Mutating a nanobody against a bacterial YcfA family protein

The surface that the nanobody covered on this YcfA family protein ran from the end of a helix, across two strands and into a loop. It offered exposed isoleucines, a proline, backbone groups available for hydrogen bonds and a few charged side chains.

Target sequence: MKLPLLTGRQVLATLSRLGFIEIHRKGSHVKMKHPDGRVIVFPFHDPVDRYTLKGALQDAGIPIADFLKEIK

Starting nanobody: QVQLQESGGGLVQSGGSLRLSCAASRNISRFLAMGWYRQAPGNQRELVASITRGGNIYYVDSVKGRFTISRDIAENTVYLQMNSLNPEDTAVYYCKGDYKEDGEYYEYWGKGTQVTVSS

Structure prediction before any mutation:
């Protein structure tokens, strides 16, 4: 499963549709939290590096298939 | 200083319904998200349902189709409608609010309301 090139805004919107809320920004990084306790941090760049995004999703316990389904 | 107060718990027969309310001391439209969690004796507190400021709703699988989270901004209250209750739903139910003020993130919890489902 292959991630497309997404803007930081697109990544944020996709994670929001999965139930994550933005709780913090530090420098160029956005921290989001799911009500079940999962946390993801990713760089808010245009575009977001695909290897960085894949690693962030995996570290947060977000199945890549679930993320791909919510991309608009 | 945000305060959350749950109400609506009680004893109900299996198959029955209850509606929980969570009244907030601050405008609920300002919360990033609000949600319901529960804790049965001997278990960790677990998520039941959440609703974000933008209207995104999440339910755990065990309650999907039976529970509905909603909010009423005019009454400053978040609700959990619980239908088709079974004894496994017995727990203390807690309201949680995710709040941000002056760039700082806070989690506020109510004191909880007991729900007991008899067979």

Residues are numbered sequentially along each chain, not by an antibody scheme. All structures and binding outcomes described here came from computation, and none was measured. Each candidate was built on and compared with the current lead, initially the starting nanobody.

The first candidate combined S50N and K100I. Ser50 in CDR2 had rested against the target's Pro35, and Lys100 in CDR3 had hydrogen-bonded to the backbone of the target's Ile23. Introducing the pair was predicted to lower binding, and it was set aside. No reliable pose emerged. Isoleucine cannot form a side-chain hydrogen bond and asparagine may have crowded the proline, but their effects could not be separated.

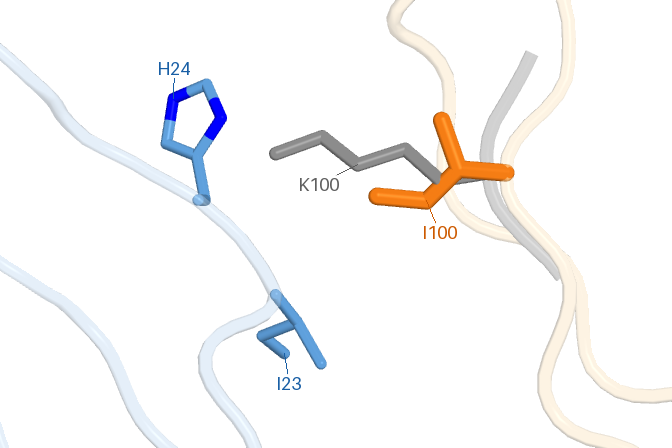
K100I near the target's Ile23 and His24, with the old side chain in gray, the new one in orange and target residues in blue. Only one of the repeated predictions is pictured each time, with dashes for its possible hydrogen bonds; some don't hold up in repeat predictions, and the text doesn't count them.

Next came S50M and T52F, at CDR2 residues that had touched the target's Pro35 and Ile21, respectively. After these mutations, the predicted affinity was much lower. The model could not place the nanobody with confidence. Both replacements were considerably larger, suggesting limited room beneath this part of CDR2.

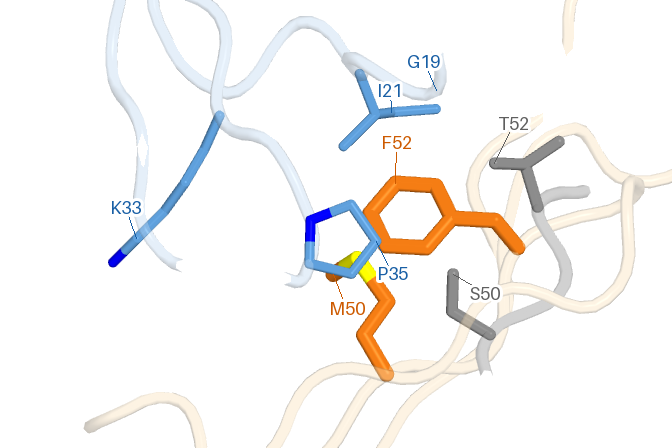
T52F and S50M with the target's Gly19, Ile21, Lys33 and Pro35.

Y58F and D98L altered a CDR2 tyrosine lying against the target's His34 and a CDR3 aspartate lying against its Ile21. With both, the modelled nanobody held the target far less firmly. Leucine might seem a natural partner for isoleucine, and the tyrosine lost only its hydroxyl, but without a dependable pose the drop went unexplained.

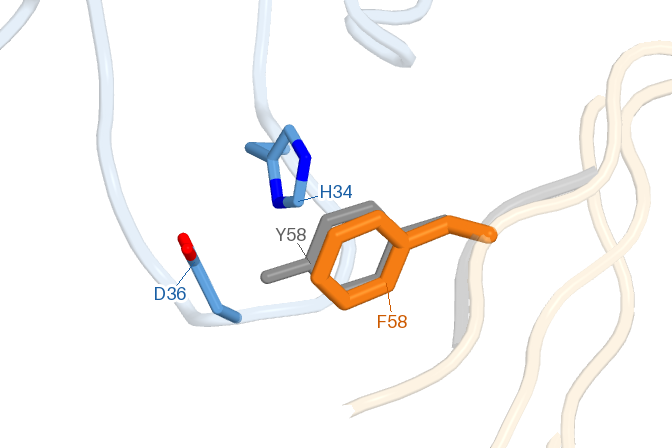
Y58F, laid onto the earlier design's pose, with the target's His34 and Asp36.

Another candidate paired L32I with N56E. Leu32 in CDR1 had packed against the target's Ile21, while Asn56 in CDR2 had hydrogen-bonded to the backbone of its Ser16. Introducing these mutations sharply lowered predicted binding and left the pose uncertain. Isoleucine branches closer to the backbone than leucine, and a charged glutamate lacks asparagine's hydrogen-bond donor, so either could have disturbed the fit.

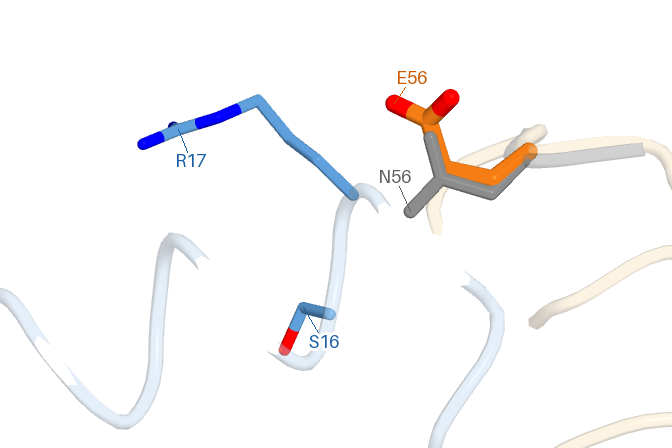
N56E, laid onto the earlier design's pose, with the target's Ser16 and Arg17.

L32V, T52V and Y58N were then tried together. Leu32 and Thr52 had both contacted the target's Ile21, and Tyr58 its His34. Afterwards, the computed affinity was about the same, and the current lead stayed. Val32 still reached Ile21, Asn58 still touched His34, and Val52 lay against the target's Gly19. The nanobody's Asn56 lost its bond to Ser16, while its Lys100 gained one to the backbone of the target's Glu22. These compact side chains seemed to be tolerated, with gains perhaps offsetting losses.

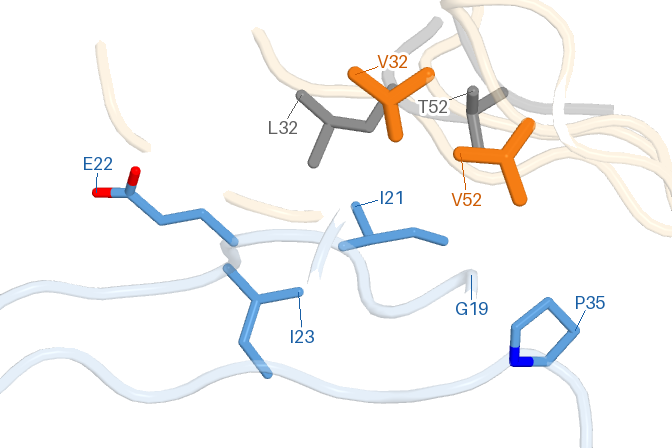
T52V and L32V with the target's Gly19, Ile21, Glu22, Ile23 and Pro35.

K96R, D98N and Y105Q all fell in CDR3. Lys96 had sat near the target's like-charged Lys33, Asp98 against its Ile21, and Tyr105 against its Ile23. With this trio, the nanobody was predicted to hold the target much more weakly, and no trustworthy pose was found. Arginine preserved the possible repulsion and glutamine removed an aromatic surface suited to isoleucine, though no single mutation could be blamed.

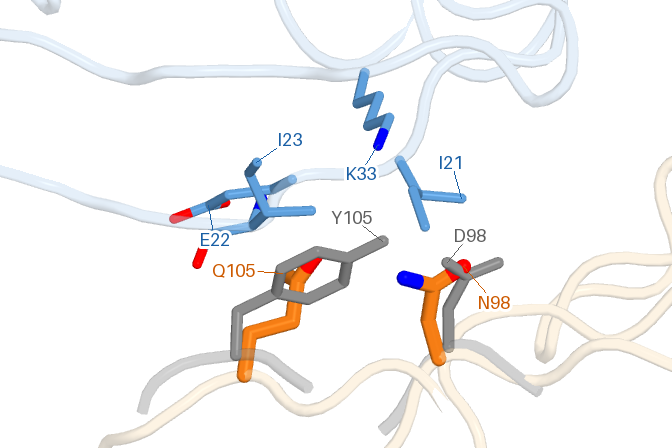
Y105Q and D98N, laid onto the earlier design's pose, with the target's Ile21, Glu22, Ile23 and Lys33.

L32R and E107L replaced the leucine touching the target's Ile21 and a CDR3 glutamate that had formed a salt bridge with its Lys33. Introducing them was expected to reduce binding greatly. The pose was unresolved, but placing a charge against a hydrophobic residue while removing a complementary charge was a plausible cause.

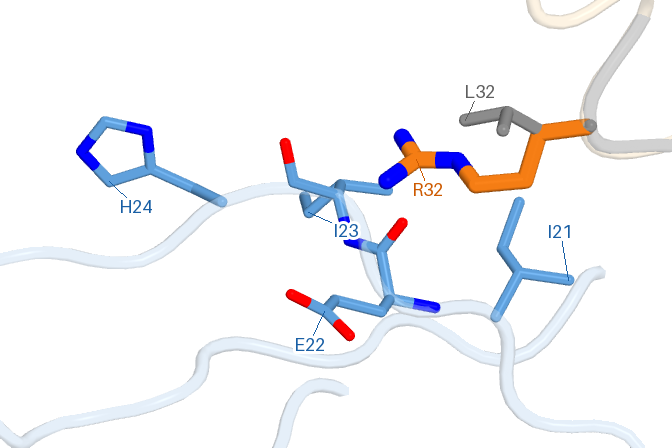
L32R, laid onto the earlier design's pose, with the target's Ile21, Glu22, Ile23 and His24.

R30S in CDR1 and G54L in CDR2 changed residues that had made no consistent contact with the target. After these mutations, the predicted affinity was higher, and this candidate became the current lead. Neither new residue made a steady contact, so the interface did not explain the gain. An indirect effect on loop shape or overall charge was possible.

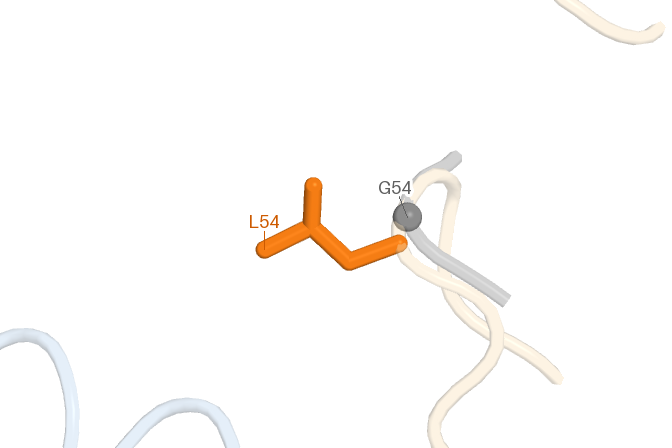
G54L, with no target residue close enough to be drawn.

The following candidate added D98F and K100N. In the current lead, Asp98 lay against the target's Ile21, and Lys100 only grazed its Glu22, Ile23 and His24. With these mutations, the modelled nanobody held the target far more firmly, and both were carried forward. Phe98 packed against Ile21 and also reached the target's Pro35, while Asn100 merely brushed Glu22 and Ile23. A ring spanning two nonpolar residues was the likelier source of the gain, although it was not tested alone. The earlier leucine candidate suggested that hydrophobicity by itself might not suffice.

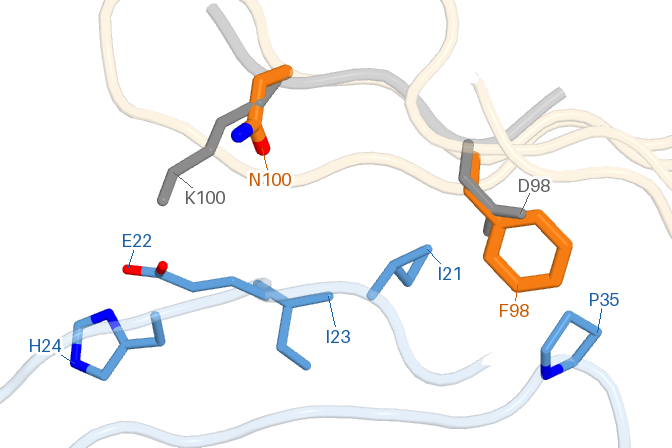
D98F and K100N with the target's Ile21, Glu22, Ile23, His24 and Pro35.

L32I then returned alongside N56L. Leu32 had contacted the target's Ile21, and Asn56 had both bonded to its Ser16 backbone and leaned on its Arg17. Introducing the pair lowered predicted binding substantially. Ile32 and Leu56 kept the packing, but the hydrogen bond disappeared, and the nanobody's Thr52 lost touch with the target's Gly19 and Ile21. A wider shift of CDR2 may have been responsible, since the same bond had been lost earlier without a net penalty.

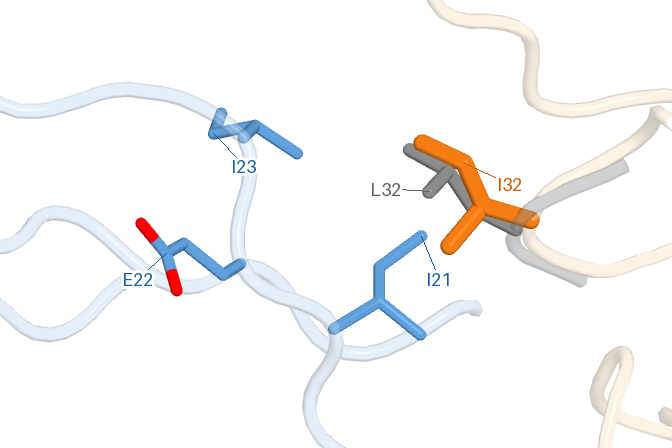
L32I with the target's Ile21, Glu22 and Ile23.

T52N and Y105F changed the threonine resting on the target's Gly19 and Ile21 and the tyrosine resting on its Ile23. After them, the computed affinity was lower. Asn52 gave up that packing and bonded to the target's Ser16 backbone, while the nanobody's Asn56 lost its own bond there. Phe105 touched the target's Ile21, Ile23 and Lys33. The hydrogen bond had only changed hands, and the broader contact at 105 apparently did not make up for the packing lost at 52.

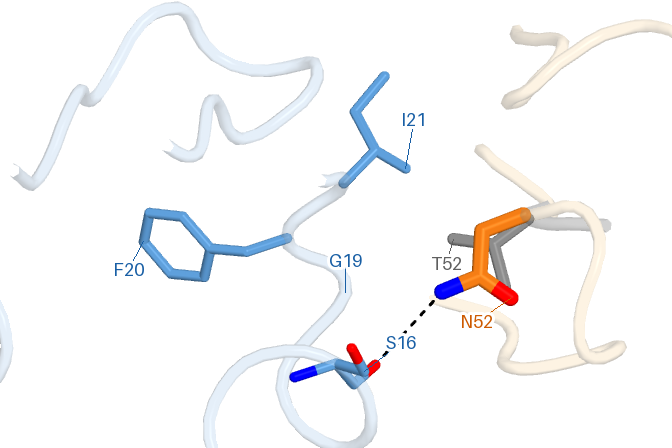
T52N with the target's Ser16, Gly19, Phe20 and Ile21.

L32N and N56Y revisited the leucine on the target's Ile21 and the asparagine on its Ser16 and Arg17. With them, the nanobody's predicted hold was far weaker. Asn32 still touched Ile21 and Tyr56 touched Arg17, but the Ser16 bond and the packing of the nanobody's Thr52 were lost. Its Asn100 gained a bond to the target's Ile23 backbone, and its Lys96 was no longer close to the target's Lys33. Those apparent benefits were probably outweighed by poorer nonpolar packing around Ile21.

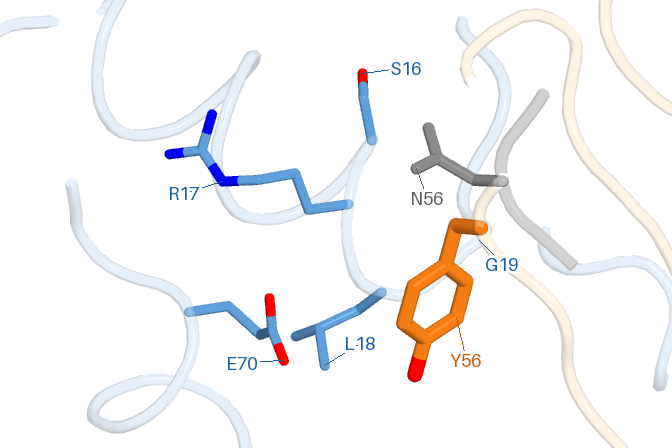
N56Y with the target's Ser16, Arg17, Leu18, Gly19 and Glu70.

M34I, R53S and Y58Q came next. Met34 in CDR1 and Arg53 in CDR2 had no steady target contacts, whereas Tyr58 lay against the target's His34. Introducing all three raised predicted binding, making this the current lead. The nanobody's Ile34 and Ser53 likewise made no steady contact, and Gln58 now packed against the target's Leu18 and Gly19. A slimmer, flexible side chain may have suited the end of the helix, though the other two mutations could have contributed indirectly.

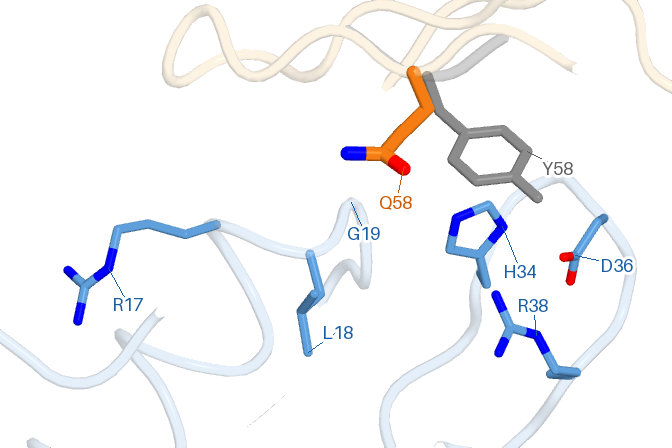
Y58Q with the target's Arg17, Leu18, Gly19, His34, Asp36 and Arg38.

N56W and N100H replaced the asparagine contacting the target's Ser16 and Arg17 and another that now had no consistent partner. After these mutations, the modelled affinity was essentially unchanged, and they were not kept. Trp56 packed against Ser16 and Arg17 without the hydrogen bond, while His100 packed on the target's Ile23 and bonded to its backbone. The new contacts may have balanced the lost one, and position 56 evidently had room for a large ring.

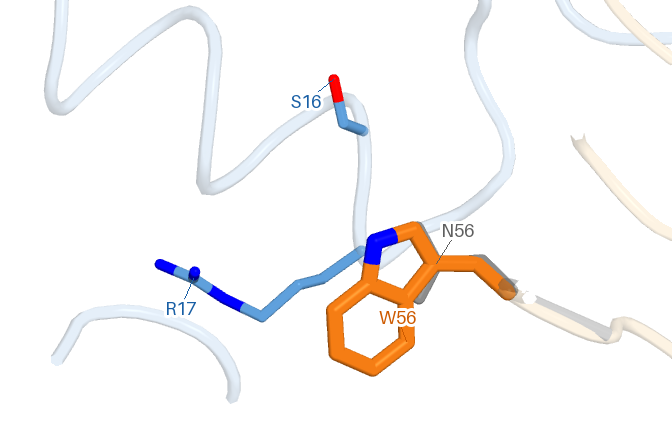
N56W with the target's Ser16 and Arg17.

L32E and E107I again altered the leucine against the target's Ile21 and the glutamate paired with its Lys33. With both, the nanobody was predicted to hold the target far less firmly, and no convincing pose remained. This echoed the L32R and E107L candidate with the opposite charge at 32, suggesting that a charge beside Ile21, the missing salt bridge, or both were costly.

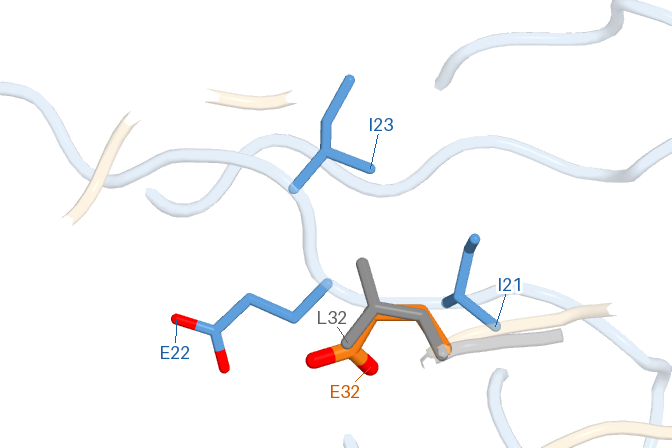
L32E, laid onto the earlier design's pose, with the target's Ile21, Glu22 and Ile23.

L54I and F98P changed a leucine that just brushed the target's Ser16 and the phenylalanine spanning its Ile21 and Pro35. Introducing them cut predicted binding severely, and the nanobody could not be placed reliably. Proline removes the aromatic ring and constrains the backbone, making it the more likely cause, though it was not isolated.

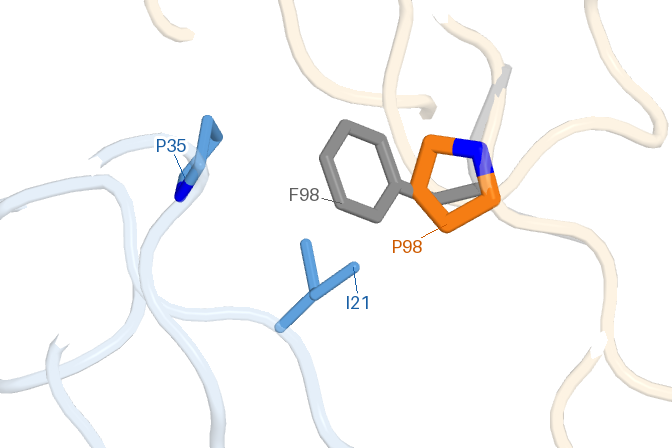
F98P, laid onto the earlier design's pose, with the target's Ile21 and Pro35.

The best design overall carried R30S, M34I, R53S, G54L, Y58Q, D98F and K100N. Its predicted binding was far better than that of the starting nanobody, and its interface was modelled with confidence.

Final nanobody: QVQLQESGGGLVQSGGSLRLSCAASRNISSFLAIGWYRQAPGNQRELVASITSLGNIQYVDSVKGRFTISRDIAENTVYLQMNSLNPEDTAVYYCKGFYNEDGEYYEYWGKGTQVTVSS

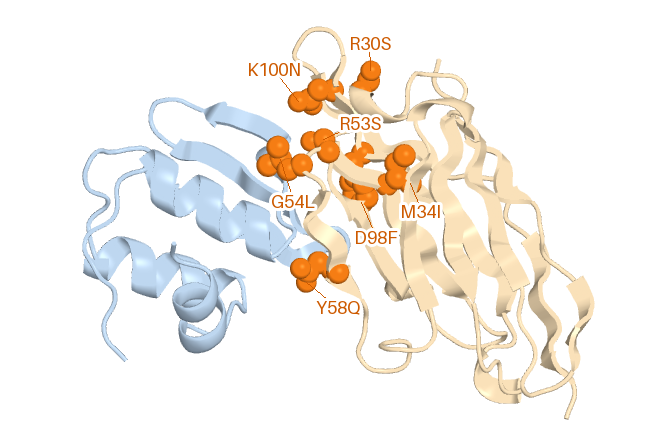
The whole final complex, with the target in pale blue, the nanobody in pale orange and side chains that differ from the start as orange spheres.

For this target, the predictions favored close packing around its Ile21 and Pro35. The nanobody's Leu32, Ala33 and Thr52 gathered on Ile21, its Tyr37, Leu47 and Ser50 covered Pro35, and an aromatic ring at 98 linked the two. Tyr37 also bonded to the proline's backbone. Around this core, the favored design had an aromatic residue at 105 on the target's Ile23 and an acidic residue at 107 for its Lys33. At the end of the target's helix it had glutamine at 58 and asparagine at 56, whose hydrogen bond appeared replaceable when other contacts compensated.

Because mutations always came in groups, the cautions remained inferences. The predictions favored keeping position 32 nonpolar, 50 small and 52 compact, as threonine or valine. They argued against a charge at 32 combined with loss of the salt bridge at 107, against giving up the ring at 98, and against changes that pulled CDR2 away from the target's Gly19 and Ile21.